The target is the lactose-specific IIa component of a PTS system from Erysipelotrichaceae.

Target sequence: MKKEDLQIVAFQMISYAGEAVAAYVEALKLFRAGQIEESRKKYELGNENLNLCHTKQMEVIVKESNGENVPYSLVMTHAQDHYSTAYNLQLLCKIFMDKED

Starting nanobody, numbered sequentially like the target: QVQLVESGGGLVQAGGSLRLSCAASGATVDFSALTWFRQAPGKEREFVAAVFVSSGGTTYLPSVKGRFTISRDNAKNTVYLQMSSLKPEDTAVYYCGGLEGPSGRGRELKFYWGQGTQVTVSS

A model of the two together, with the target as the first chain:
């Protein structure tokens, strides 16, 4: 795969993760304000974007697993940090908004 | 159709400065990231810089970090590349690129390329 194509995937991941982070932060604000149904809608929007981010990550992993050369790029490392940030916020939403843990 | 148009390229002596700009025209697209790439003769196109709209965060090719600054104008979907301490190895065609914003679409985000602007740095 070309390095520029990998970097475009990284930009897609960062955008999806950024949208997920924004949605999860808003979900927590709404939950604290007692707006439970609006909070759940934002949480689901976060999940949609986190899933899209993960899907883009998996496209690269599948290519590498099939023996395709995947170049190194610091932009992709940056993108995976953004994914981890969004994932951790999802866990925090679960803790605060879900009675089961 | 979205068109990205670069300007500000030209000939400059080593150690000089240039400011590139890129503006979207045609159909309105909200971008989530605005980028610069460059392509020197006989080389593959390489990433130079990006700015992410939501966070304002930036990322740079290591060899240009500290010399180049990417910035944007929120209101106009315009991206700039301030280049300083230019070297002959910075000679390339510079391409603007824009990643479509997610806006609740739930679909793969499209990436748009500009036509390119030539930067030539003489020694």
């Amino acid at each position: 795969m070309k390095k520029e194509d990998l970097q475009i995937v990284a930009f897609q991941m960062i955008s999806y993760a950024g949208e997920a982070v924004a949605a999860y932060v808003e979900a927590l604000k709404l939950f604290r304000a007692g707006q439970i149904e609006e909070s759940r809608k934002k949480y689901e929007l976060g999940n949609e974007n986190l899933n899209l981010c993960h899907t883009k990550q998996m496209e690269v992993i599948v290519k590498e697993s099939n023996g395709e050369n995947v170049p190194y790029s610091l932009v992709m490392t940056h993108a995976q940090d953004h994914y981890s940030t969004a994932y951790n916020l999802q866990l925090l939403c679960k803790i605060f908004m879900d009675k089961e843990d | 159709q979205v068109q990205l148009v670069e300007s500000g390229g030209g000939l400059v002596q080593a150690g000089g400065s240039l400011r590139l700009s890129c503006a979207a025209s045609g159909a309105t697209v909200d971008f989530s990231a605005l980028t610069w790439f460059r392509q020197a003769p006989g080389k593959e196109r390489e990433f130079v810089a990006a700015v992410f709209v939501s966070s304002g965060g930036t990322t740079y090719l290591p060899s240009v970090k500290g010399r180049f600054t990417i910035s944007r104008d929120n209101a106009k979907n315009t991206v700039y590349l301030q280049m300083s301490s230019l070297k002959p190895e910075d000679t390339a065609v510079y391409y603007c690129g824009g990643l479509e914003g997610p806006s609740g679409r739930g679909r793969e985000l499209k990436f748009y390329w500009g036509q390119g602007t030539q930067v030539t740095v003489s020694s």

All structures and binding effects here are computed estimates, and confirming them would take experiments.

## Variant 1: G106→S and L109→V

With G106→S and L109→V, the interaction is predicted to weaken relative to the parent, here the starting nanobody. Both positions lie in CDR3. The parent's G106 only grazes target L52, while L109 rests against target Y16 and hydrogen-bonds through its backbone to target Q12 and Y16. Valine's shorter reach may suit this site less well, but the variant has no reliable modelled placement, so its contacts are unknown. The parent stays.

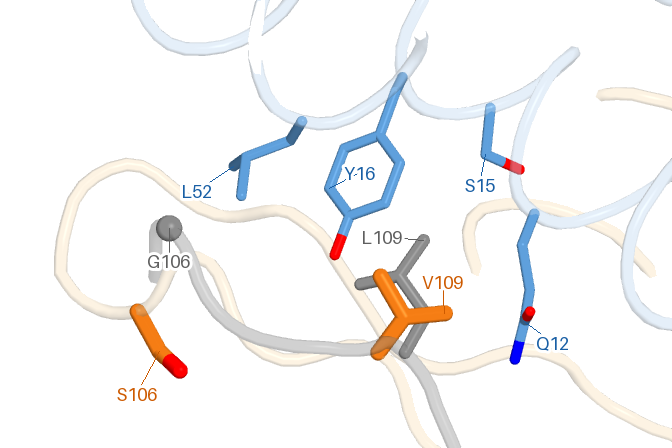
L109→V and G106→S near target Q12, S15, Y16 and L52, with old side chains gray, new ones orange and target residues blue. Only one of the repeated predictions is pictured each time, with dashes for its possible hydrogen bonds; the discussion ignores those that don't recur across predictions.

## Variant 2: F52→V and F111→W

The short version for F52→V and F111→W is that binding is predicted to worsen. The parent's F52, in CDR2, lies against target F11 and I14, and its F111, in CDR3, against target I8 and F11. Shrinking one side chain while enlarging the other could spoil this hydrophobic fit, though the model settles on no clear arrangement. Neither mutation is kept.

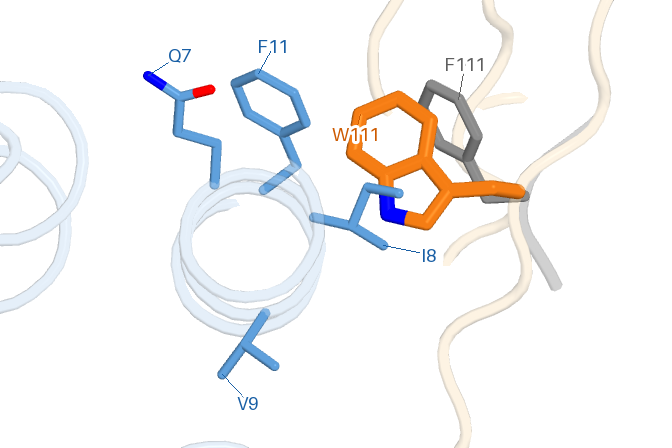
F111→W, overlaid on the parent's pose, near target Q7, I8, V9 and F11.

## Variant 3: G106→W and E108→K

For G106→W and E108→K, predicted affinity declines from the parent's. Binder E108, in CDR3, forms a salt bridge with target K56 but also sits near the like-charged target E59. Lysine would reverse both relationships, and tryptophan adds bulk where there was no side chain. Either could matter, and the new complex is too uncertain to read. Both are dropped.

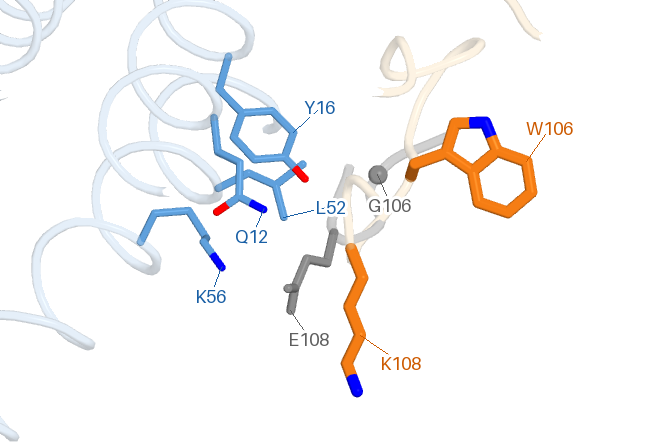
E108→K and G106→W near target Q12, Y16, L52 and K56.

## Variant 4: S32→D and L109→I

Set against the parent, S32→D with L109→I is computed to bind worse. Binder S32, in CDR1, hydrogen-bonds to target S15. Aspartate cannot donate a hydrogen bond as a hydroxyl can, and isoleucine moves leucine's branch closer to the backbone. These remain possible causes, since no dependable pose emerges. The parent is retained.

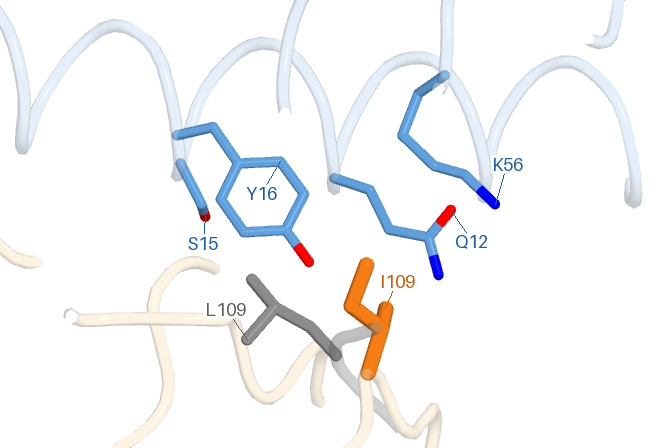
L109→I, overlaid on the parent's pose, near target Q12, S15, Y16 and K56.

## Variant 5: F52→W and L109→M

F52→W and L109→M, compared with the parent, produce looser predicted binding. Both keep hydrophobic character, at sites facing target F11 and I14 and target Y16 respectively. The variant cannot be placed with confidence, but its outcome suggests that shape matters along with hydrophobicity at one or both sites. It is set aside.

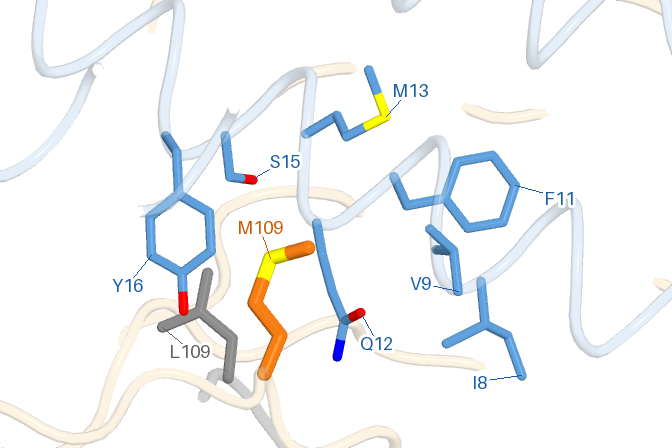
L109→M, overlaid on the parent's pose, near target F11, Q12, S15 and Y16.

## Variant 6: E108→Q and L109→P

For the binder in complex with the target, E108→Q with L109→P is predicted to reduce affinity. Glutamine removes the charge that pairs with target K56. Proline lacks a backbone NH and constrains the chain just where it bonds to target Q12 and Y16. The modelled complex is too doubtful to show either effect, and the parent stands.

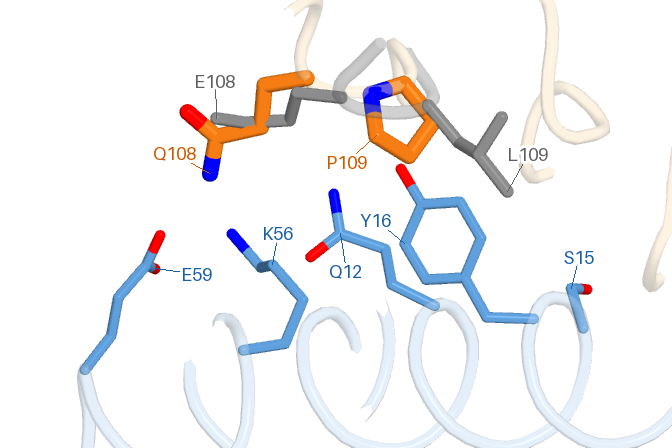
L109→P and E108→Q, overlaid on the parent's pose, near target Q12, Y16, K56 and E59.

## Variant 7: F52→I and G106→T

With F52→I and G106→T, the modelled interaction is undermined. Isoleucine gives up the flat ring that meets target F11 and I14, and threonine restricts a CDR3 backbone position that glycine leaves free. Without a trustworthy structure, neither explanation can be preferred. Neither mutation carries forward.

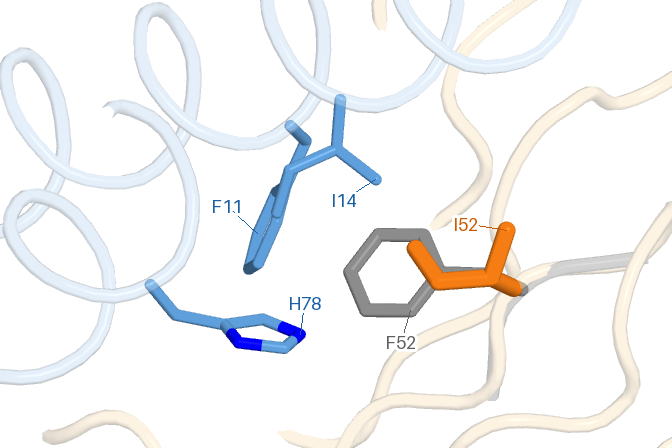
F52→I, overlaid on the parent's pose, near target F11, I14 and H78.

## Variant 8: F52→S and L109→V

In brief, F52→S with L109→V is expected to bind worse. Small, polar serine is an unlikely substitute for phenylalanine against target F11 and I14, and valine again shortens the side chain facing target Y16. No clear binding arrangement is found, so the parent remains.

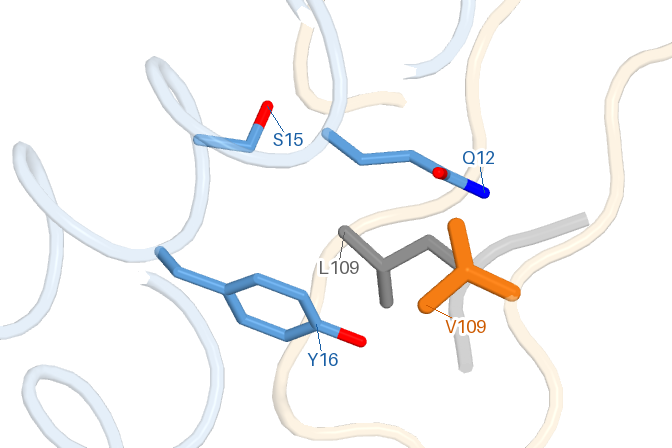
L109→V, overlaid on the parent's pose, near target Q12, S15 and Y16.

## Variant 9: L99→G and P102→A

Predicted affinity for L99→G and P102→A falls below the parent's. In CDR3, L99 sits against target F11 and Q12, and P102 against target E19. The mutations remove packing surface and make the loop more flexible, which could raise the cost of holding its bound shape. The variant's own pose is unresolved, and it is discarded.

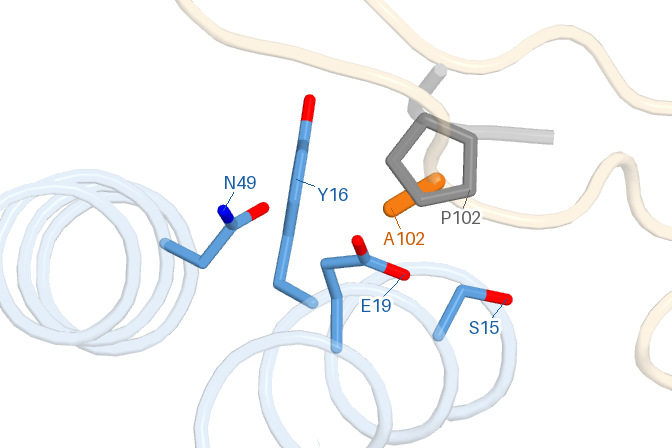
P102→A near target S15, Y16, E19 and N49.

## Variant 10: G106→S and R107→M

G106→S with R107→M, measured against the parent in the model, comes out worse. Binder R107, in CDR3, hydrogen-bonds to target Y16 through its backbone, which methionine could also do in principle. The old contacts therefore offer little explanation, and the new ones cannot be assigned reliably. The parent is unchanged.

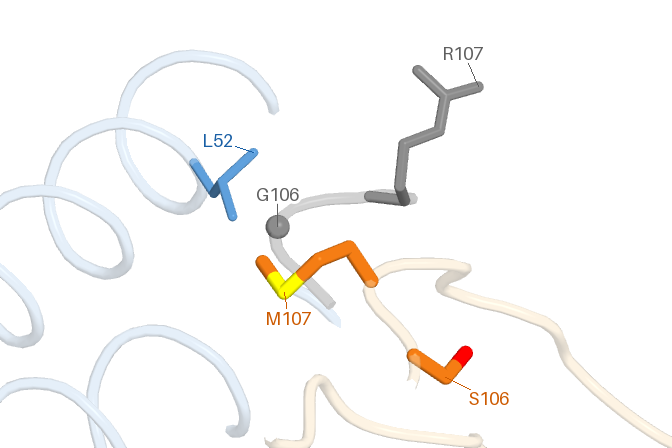
R107→M and G106→S, overlaid on the parent's pose, near target L52.

## Variant 11: S54→R and G57→S

S54→R and G57→S, compared with the parent, produce much tighter predicted binding. Neither of these CDR2 positions previously makes a steady contact. Now R54 forms a salt bridge with target E19 and lies against target A22, while S57 still has no lasting contact.

Arginine suits such a site because its long chain can cover a small nonpolar residue while its charged tip reaches a carboxylate. The contacts point to R54 as the likelier source of the gain, although it is not tested alone. This variant becomes the parent.

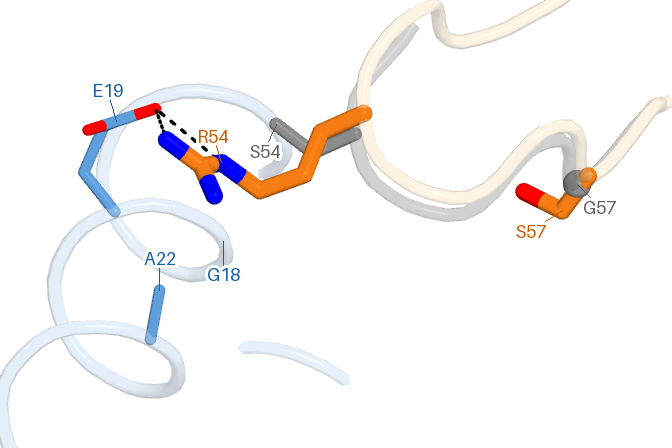
S54→R and G57→S near target G18, E19 and A22.

## Variant 12: S32→D and R107→G

In the complex, S32→D with R107→G is predicted to reduce affinity sharply from the new parent. Aspartate again replaces the hydroxyl that bonds to target S15, and glycine may loosen the backbone that bonds to target Y16. The model gives no firm placement with which to check either idea. Both mutations are dropped.

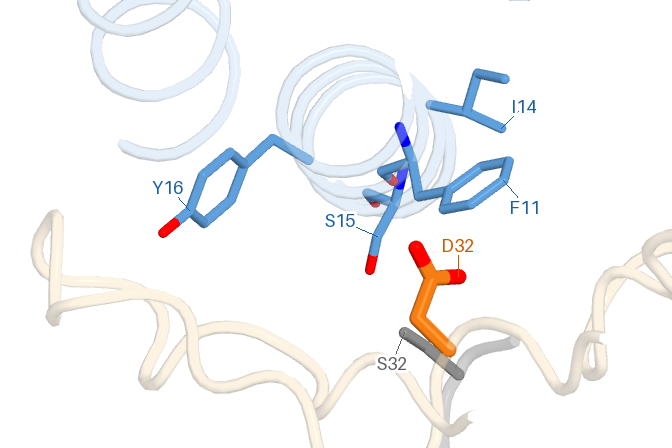
S32→D, overlaid on the parent's pose, near target F11, I14, S15 and Y16.

## Variant 13: R105→K and F111→N

With R105→K and F111→N, the interaction is predicted to weaken. At CDR3 position 105, lysine only brushes target E48, as arginine does. Binder N111 still meets target I8 but loses the phenylalanine's contact with target F11. Nearby, binder L109 gains packing against target Q12 and loses its backbone hydrogen bond to target Y16. The lost aromatic contact is a plausible cause, though not an isolated one. The parent stays.

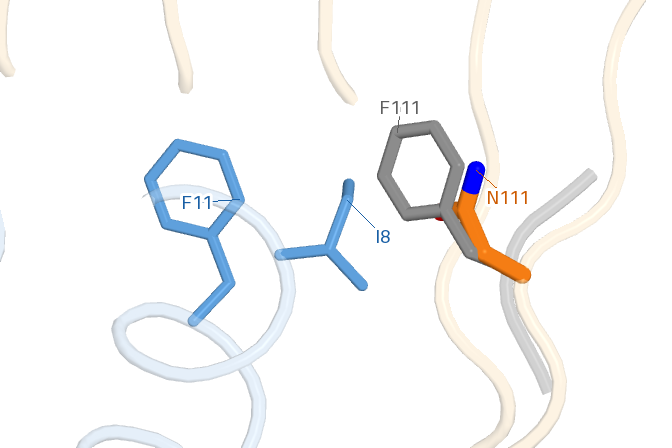
F111→N near target I8 and F11.

## Variant 14: F52→L and F111→L

The short version for F52→L and F111→L is much worse predicted binding. Both phenylalanines contact target F11 in the parent. Leucine preserves hydrophobicity but offers a smaller, nonplanar surface, so at least one ring may be needed for its shape. That is an inference made without a credible pose, and the variant is not kept.

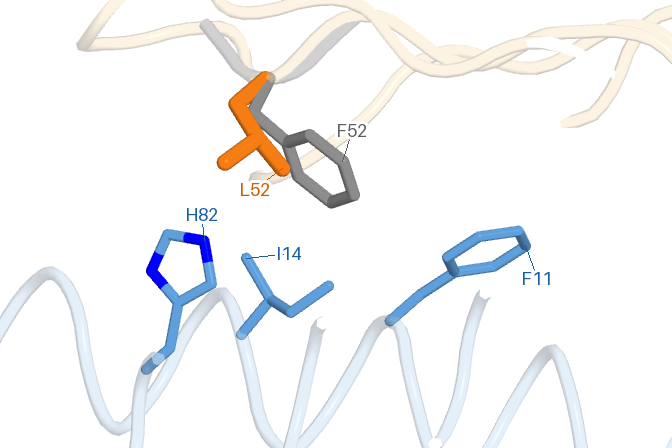
F52→L, overlaid on the parent's pose, near target F11, I14 and H82.

## Variant 15: P102→N and R107→I

For P102→N and R107→I, predicted affinity drops far below the parent's. Asparagine removes the rigid ring beside target E19, and isoleucine puts a branch next to the backbone that bonds to target Y16. Together they may disturb the shape of CDR3, but the variant's placement is uncertain. The parent is retained.

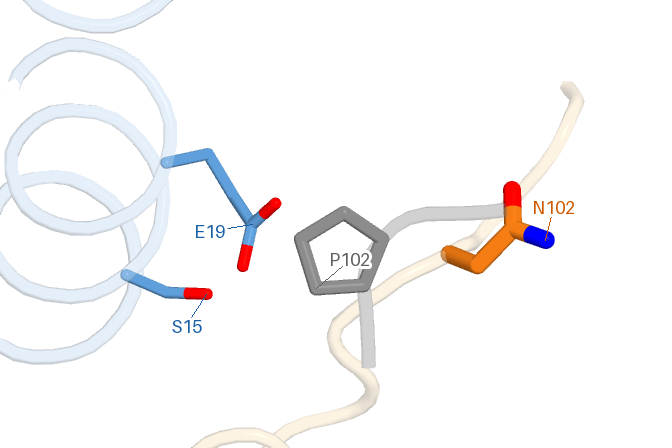
P102→N, overlaid on the parent's pose, near target S15 and E19.

## Variant 16: G101→K and E108→D

Set against the parent, G101→K with E108→D is computed to bind better. CDR3 position 101 goes from no steady contact to a glancing one with target E19. The shorter D108 keeps the salt bridge to target K56 and remains near target E59.

Elsewhere, binder R54 gains contact with target G18, and binder P102 with target S15 and Y16, while binder L109 loses its backbone hydrogen bond to Y16. The gain may reflect a slight reseating of the loops, or added positive charge near E19. Both mutations carry forward into the new parent.

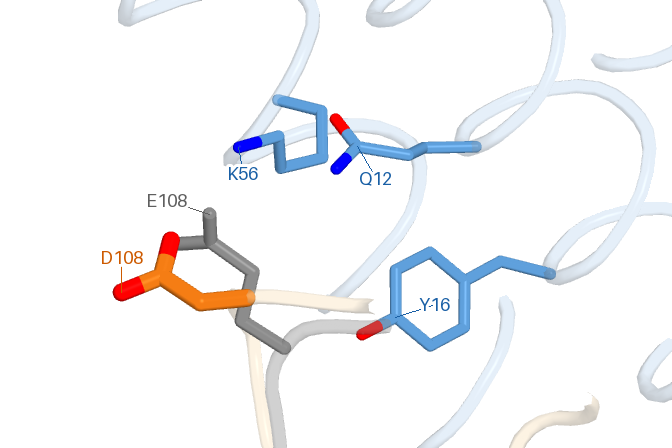
E108→D near target Q12, Y16 and K56.

## Variant 17: K101→V and R105→H

K101→V and R105→H, compared with this parent, produce much looser predicted binding. Position 101 loses its faint touch on target E19, and position 105 has no steady contact before or after. The contacts do not explain so large a decline, though reduced positive charge or altered loop shape might. Neither mutation is kept.

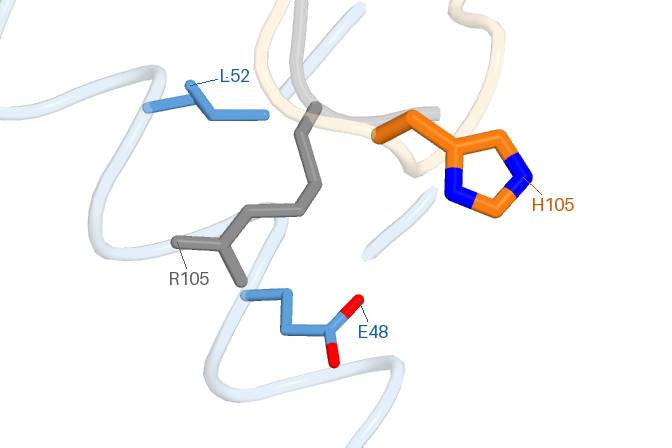
R105→H near target E48 and L52.

## Variant 18: R54→F and P102→A

For the bound nanobody, R54→F with P102→A is predicted to reduce affinity. Binder F54 still touches target G18 but loses both the contact with target A22 and the salt bridge to target E19. Binder A102 only skims E19, whereas proline lies against target S15, Y16 and E19. Both mutations thus thin the interface around E19, which probably accounts for the decline. The parent stands.

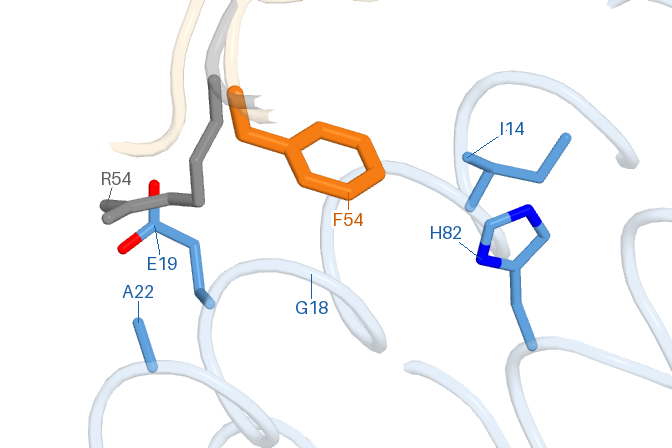
R54→F near target I14, G18, E19, A22 and H82.

## What the predictions favor

The best design is variant 16, carrying S54→R, G57→S, G101→K and E108→D. It is predicted to bind far better than the starting nanobody, and its modelled interface is moderately confident.

Final sequence: QVQLVESGGGLVQAGGSLRLSCAASGATVDFSALTWFRQAPGKEREFVAAVFVRSGSTTYLPSVKGRFTISRDNAKNTVYLQMSSLKPEDTAVYYCGGLEKPSGRGRDLKFYWGQGTQVTVSS

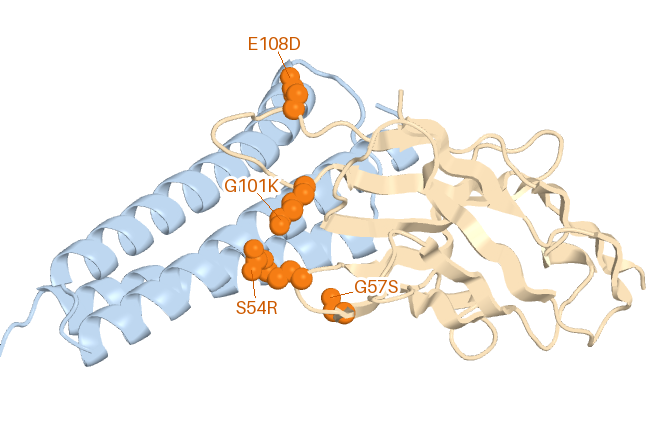
The whole final complex, with the target pale blue, the binder pale orange and side chains that differ from the start as orange spheres.

The predictions favor close, largely hydrophobic packing around the target's helical F11, supplied by binder T35, F37, F47, A50, F52, L99 and F111. Phenylalanine is the preferred choice at 52 and 111, where every variant carrying a replacement is predicted to bind worse.

Around target Q12, S15 and Y16, they favor the binder's S32 hydroxyl, the compact P102 ring and leucine at 109. Backbone hydrogen bonds from binder G106 and R107 to Y16, and from L109 to Q12, suggest that loop shape needs preserving too.

Charges complete the interface. Binder framework residue R45 pairs with target E4, R54 with target E19, and D108 with target K56. The predictions thus favor a long basic side chain at 54 and an acid at 108, and they support keeping K101 and R105 despite little direct contact.

They disfavor stripping those charges, swapping the aromatic rings, putting an acid at 32 or adding a side chain at 106. Because every variant changes two positions, these preferences rest on paired mutations and prove no single residue essential.